# Editing a nanobody against a bacterial P-II protein

The target was a bacterial P-II family nitrogen regulator.

Target sequence: MKNAWDERSGGTLELIVLVIKQAKFLDEILTGFVDIGIRGATVVGGRGMGQVLSSDVPIFASLKDMLPGLEFDTHMVFSVADREQVEKAMALVKEVCGDCDEDGIGVLFTLPVGRFMPIKG

Starting nanobody, numbered sequentially along the chain: QVQLQESGGGLVQPGGSLRLSCAASGRTDSILSVSWFRQAPGKEREFVAVASWKRGRAFYADSVQGRFTVSRDDAKNTVYLQMNSLKPEDTAVYYCAIDMPGDYPLPPRYWGQGTQVTVSS

The structures and binding effects described here, however plausible, were all computed rather than measured.

Round 1. In this binder, P107L in CDR3 sharply reduced predicted binding. Pro107 had only grazed the target's Gly37 and Gln85, yet the leucine variant could not be placed reliably on the target. Such light contacts did not explain the loss, though leucine's greasy bulk may have suited this polar spot poorly. The starting design remained the parent.

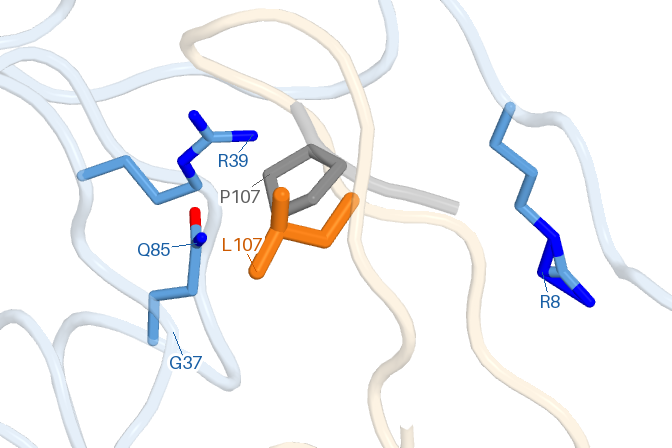
P107L near the target's Gly37, Arg39 and Gln85, with the old side chain gray, the new one orange and target residues blue. Each close-up shows one of several predicted models, with close polar atoms joined by dashes; some don't hold up in repeat predictions, and the text doesn't count them.

Round 2. Next came R109S, also in CDR3. Predicted binding was diminished, and the edit was dropped. Arg109 had formed salt bridges with the target's Asp82 and Glu84, while serine made no lasting contact. Reaching those acids apparently outweighed any repulsion from the target's nearby Lys88.

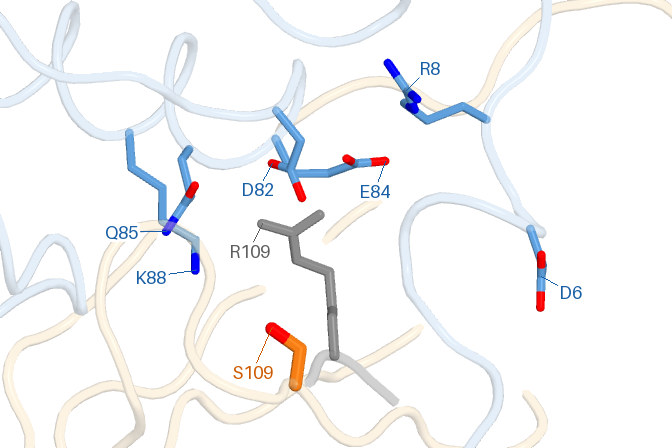
R109S with the target's Asp82, Glu84 and Lys88.

Round 3. Following L106V in CDR3, the modelled complex was far less stable, and the parent stayed. Leu106 had rested against the target's Leu13 and Asp82, but with valine no dependable binding mode emerged. Valine is shorter and branches next to the backbone, so it may have lacked the reach or shape for this site.

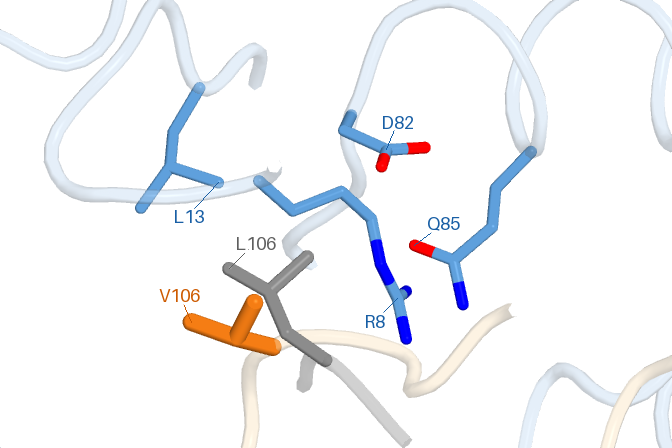
L106V laid onto the parent's pose, beside the target's Leu13 and Asp82.

Round 4. R109Y greatly weakened predicted binding and was discarded. The nanobody's placement became uncertain without the arginine that had paired with the target's Asp82 and Glu84. Like serine, tyrosine lacks positive charge, and its rigid ring may have been an added burden.

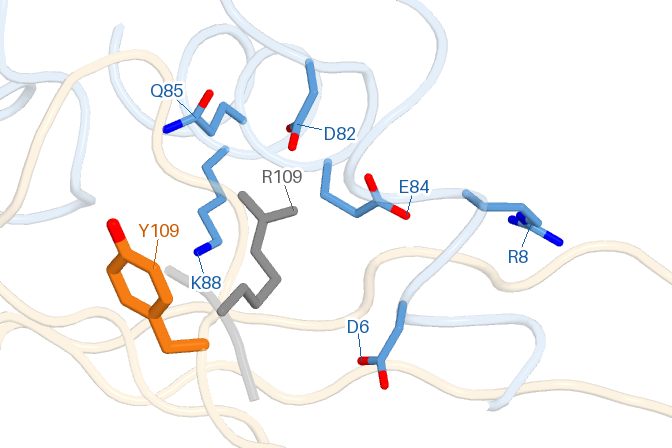
R109Y with the target's Asp82, Glu84 and Lys88.

Round 5. The edit S33A was made in CDR1. Binding was predicted to fall steeply, so the parent was unchanged. Ser33 had sat against the target's Ile36 and hydrogen-bonded to its backbone, whereas the alanine variant found no convincing position. Alanine is serine without the hydroxyl, which suggested that this bond was an important anchor.

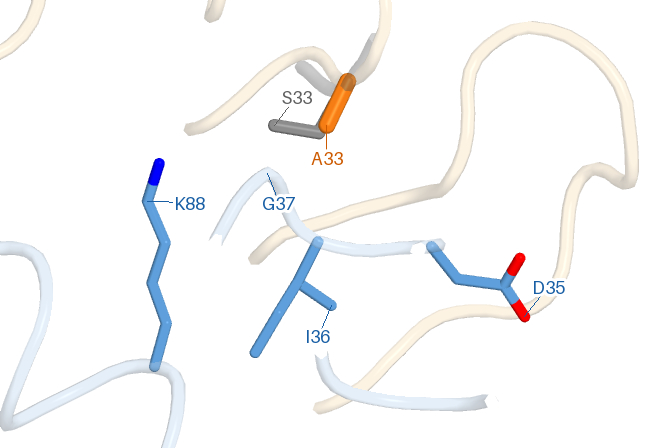
S33A beside the target's Asp35, Ile36 and Gly37.

Round 6. With G102R in CDR3, the computed complex was much less stable, and the edit was rejected. Gly102 had just brushed the target's Arg39, and the variant gave no trustworthy arrangement. A long, positive side chain may have crowded or repelled Arg39, or the loop may have needed glycine's flexibility.

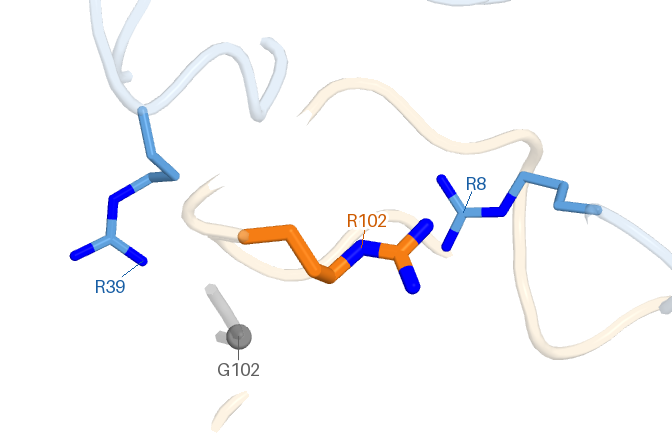
G102R laid onto the parent's pose, near the target's Arg8 and Arg39.

Round 7. In CDR2, S52I reduced predicted binding and was not kept. Isoleucine lay against the target's Asp35, as serine had, but the binder's Val50 lost contact with the target's Ile36. The larger side chain may have disturbed the neighbouring fit while offering an acid only a nonpolar surface.

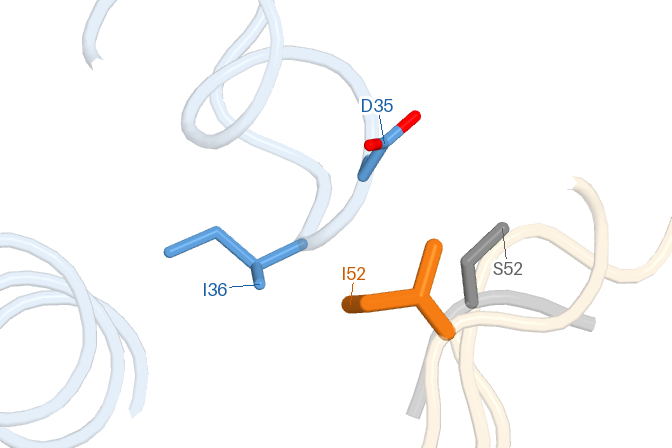
S52I beside the target's Asp35 and Ile36.

Round 8. This round examined L106I in CDR3. Predicted binding was greatly diminished, and the parent stood. Where leucine had met the target's Leu13 and Asp82, isoleucine left the docking unresolved. The two are isomers, so shape seemed a likelier cause than size: isoleucine shares valine's branch beside the backbone.

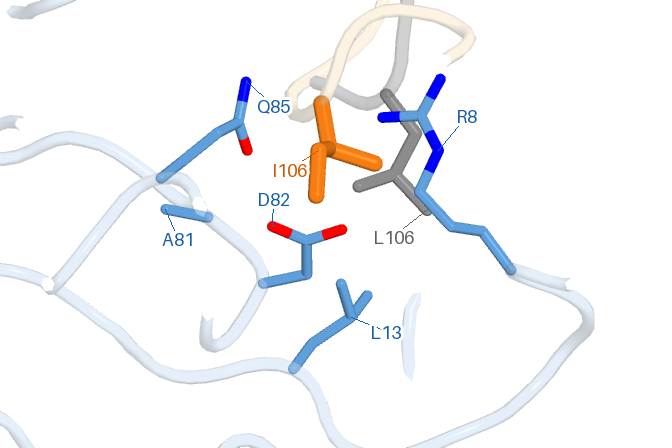
L106I laid onto the parent's pose, beside the target's Leu13 and Asp82.

Round 9. After S33Y in CDR1, the predicted complex was far less stable, and the edit was set aside. No reliable fit replaced the one in which serine bonded to the backbone of the target's Ile36. Tyrosine also has a hydroxyl, but carries it beyond a large ring. Together with alanine, it suggested that this position needed to be both small and polar.

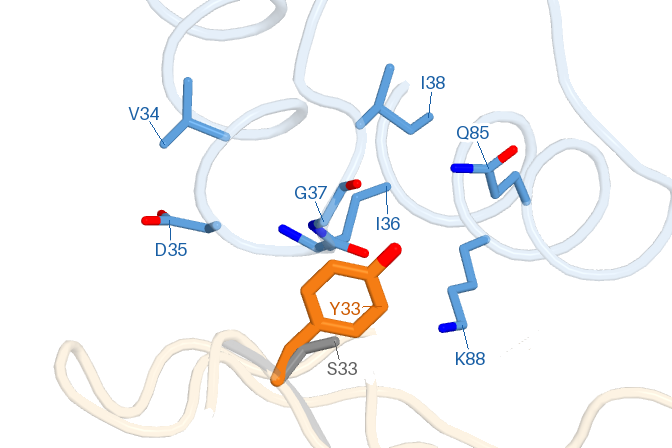
S33Y laid onto the parent's pose, near the target's Asp35, Ile36 and Gly37.

Round 10. In CDR3, P108E boosted predicted binding and gave a new parent. Neither proline nor glutamate held a steady contact with the target. Nearby, the binder's Pro107 settled against the target's Gln85, while the binder's Tyr104 lost its packing against the target's Val80. These shifts did not clearly explain the gain, although removing a proline may have let the loop adjust.

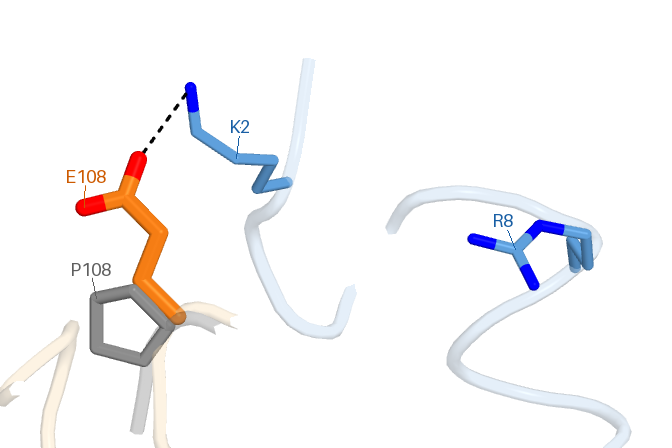
P108E with the target's Lys2 and Arg8.

Round 11. L106R was tried on the parent carrying Glu108. Predicted binding was enhanced, and the edit was carried forward. Arginine preserved leucine's contact with the target's Leu13 and added hydrogen bonds to the backbone of the target's Gly10 and Gly11. Like leucine, it has no branch beside the backbone, which probably let its stem lie along Leu13 while its tip reached the backbone carbonyls.

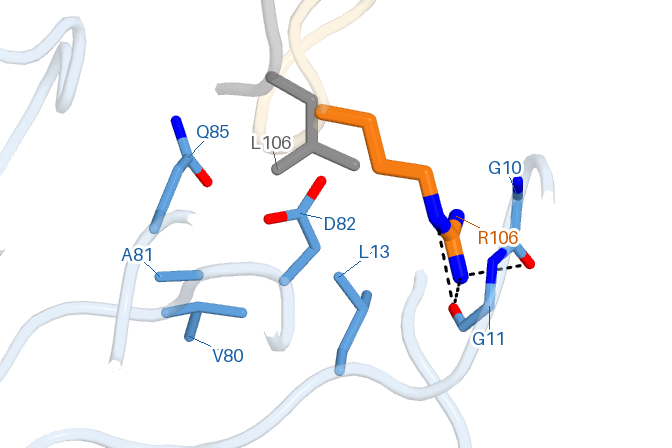
L106R with the target's Gly10, Gly11 and Leu13.

Round 12. Following Y110F in CDR3, the modelled complex was about equally stable, so the parent was retained. Neither ring engaged the target consistently, which probably left the hydroxyl little to do in binding. The binder's framework residue Arg45 gained packing against the target's Glu84, with no evident benefit.

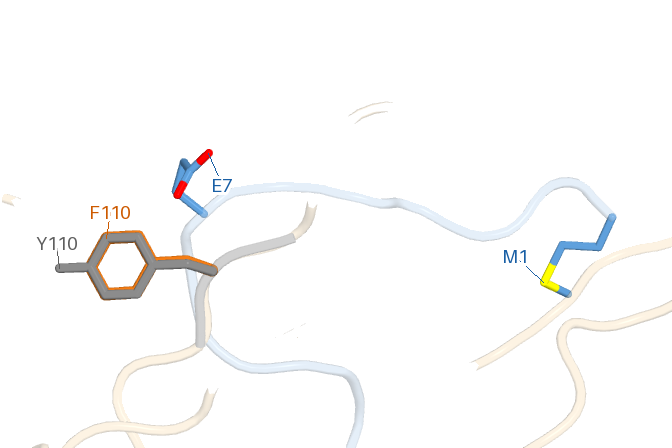
Y110F with the target's Met1 and Glu7.

Round 13. P107N in CDR3 strengthened predicted binding and joined Glu108 and Arg106 in the parent. Proline had leaned on the target's Gln85, whereas asparagine hydrogen-bonded to the target's Arg39 and the backbone of its Gly37. The binder's Pro101 and the backbone of its Arg106 also engaged Arg39, though the binder's Trp111 lost contact with the target's Glu84. A compact amide seemed to suit these polar partners as leucine had not, although leucine was tried on an earlier parent.

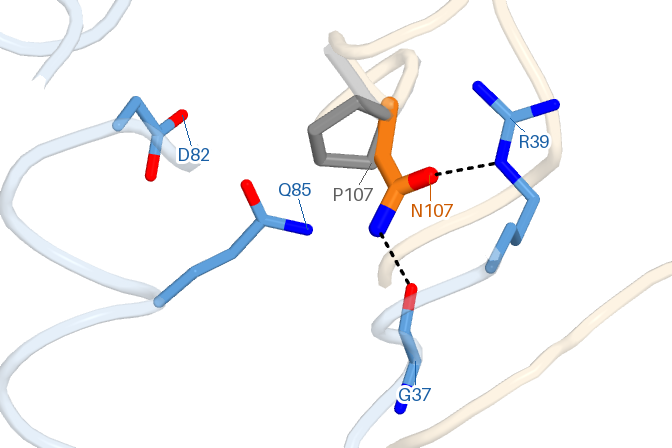
P107N with the target's Gly37, Arg39 and Gln85.

Round 14. Here the edit was Y104R in CDR3. Predicted binding was essentially unaffected, and tyrosine stayed. Tyr104 had packed against the target's Phe116, while arginine lay along the target's Arg39 and hydrogen-bonded to its backbone, bringing like charges together. The binder's Pro101 lost contact with Arg39, and its Trp111 returned to the target's Glu84. Gains and losses appeared to cancel.

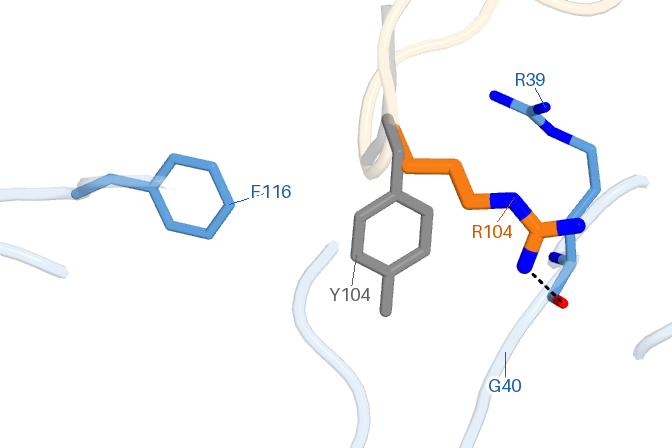
Y104R with the target's Arg39, Gly40 and Phe116.

Round 15. With L32Y in CDR1, the computed complex was less stable, and leucine was kept. Both side chains touched the target's Gly37 and Arg39. Tyrosine added a hydrogen bond to Arg39, and the binder's Tyr104 also came against that residue. However, the binder's Pro101 lost its packing there and its Asn107 lost its hydrogen bond, so the new contacts probably displaced more useful ones.

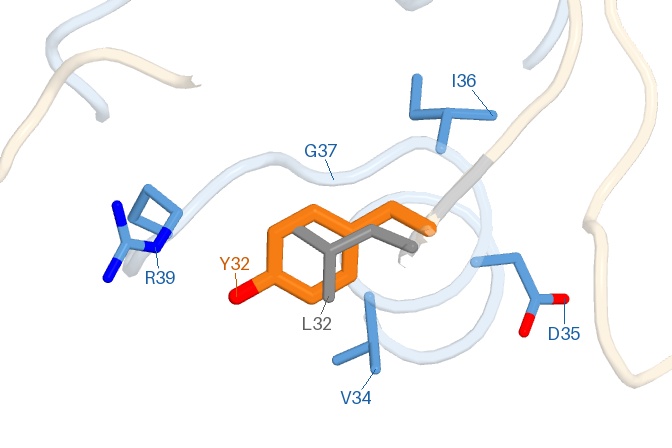
L32Y beside the target's Gly37 and Arg39.

Round 16. In CDR2, R57N did not appreciably alter predicted binding and was not adopted. A salt bridge with the target's Glu28 gave way to a hydrogen bond with its Asp35, and the binder's Gln39 lost contact with the target's Trp5. One polar interaction apparently served about as well as the other.

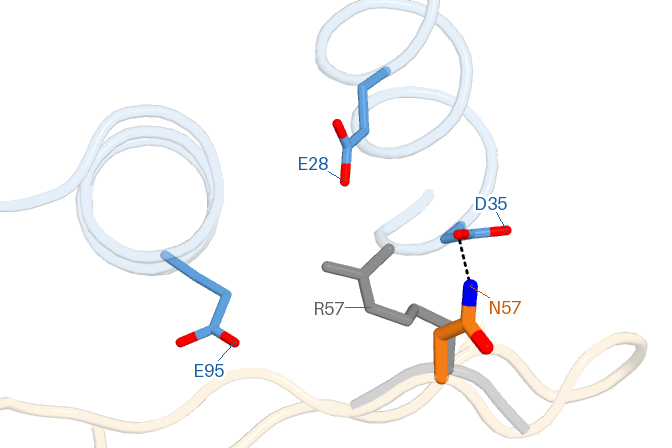
R57N with the target's Glu28 and Asp35.

Round 17. Y104W was examined in CDR3. Predicted binding was about the same, leaving the parent in place. Tryptophan kept tyrosine's contact with the target's Phe116 and also reached its Arg39. As with arginine at this position, extra contact with Arg39 brought no clear gain.

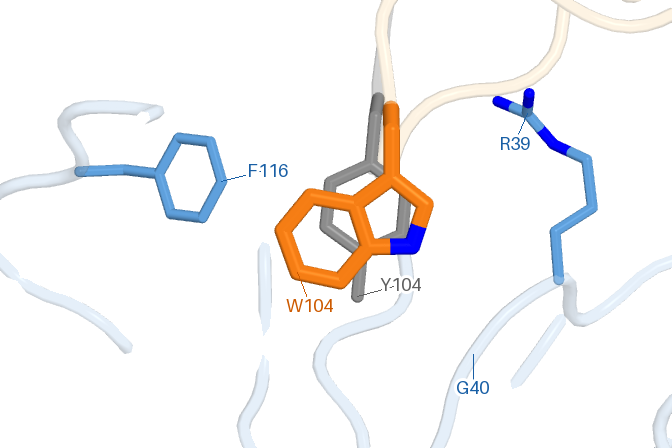
Y104W with the target's Arg39, Gly40 and Phe116.

The best design came from round 13 and combined L106R, P107N and P108E. It was predicted to bind far better than the starting nanobody, with a confidently modelled interface.

Final sequence: QVQLQESGGGLVQPGGSLRLSCAASGRTDSILSVSWFRQAPGKEREFVAVASWKRGRAFYADSVQGRFTVSRDDAKNTVYLQMNSLKPEDTAVYYCAIDMPGDYPRNERYWGQGTQVTVSS

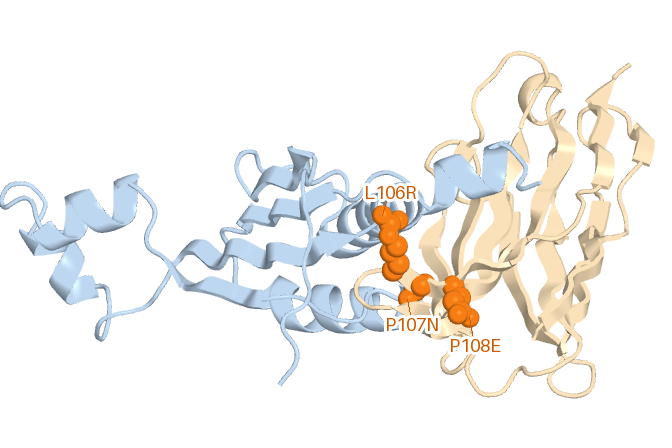
The whole final complex, with the target pale blue, the binder pale orange and the side chains that differ from the start as orange spheres.

For this target, the predictions favored a CDR3 with well-placed polar groups. Arginine at binder position 106 reached the target's Gly10 and Gly11 while covering Leu13, asparagine at 107 engaged Gly37 and Arg39, and arginine at 109 paired with Asp82 and Glu84. Glutamate at 108 helped without an obvious partner. Outside that loop, the models preferred small, polar serines at binder positions 33 and 52, against the target's Ile36 and Asp35. The binder's Phe37, Phe47, Val50 and Phe59 packed against the target's helices, and its Asp99 paired with the target's Lys88, but these were never edited.

The predictions disfavored branching beside the backbone at binder position 106, leucine at 107, loss of positive charge at 109, loss of the hydroxyl at 33, and larger replacements for Leu32, Ser33, Ser52 or Gly102. Positions 57, 104 and 110 tolerated the edits tried. Around the target's Arg39, the models favored preserving the binder's Pro101 and Asn107 contacts over crowding in new ones.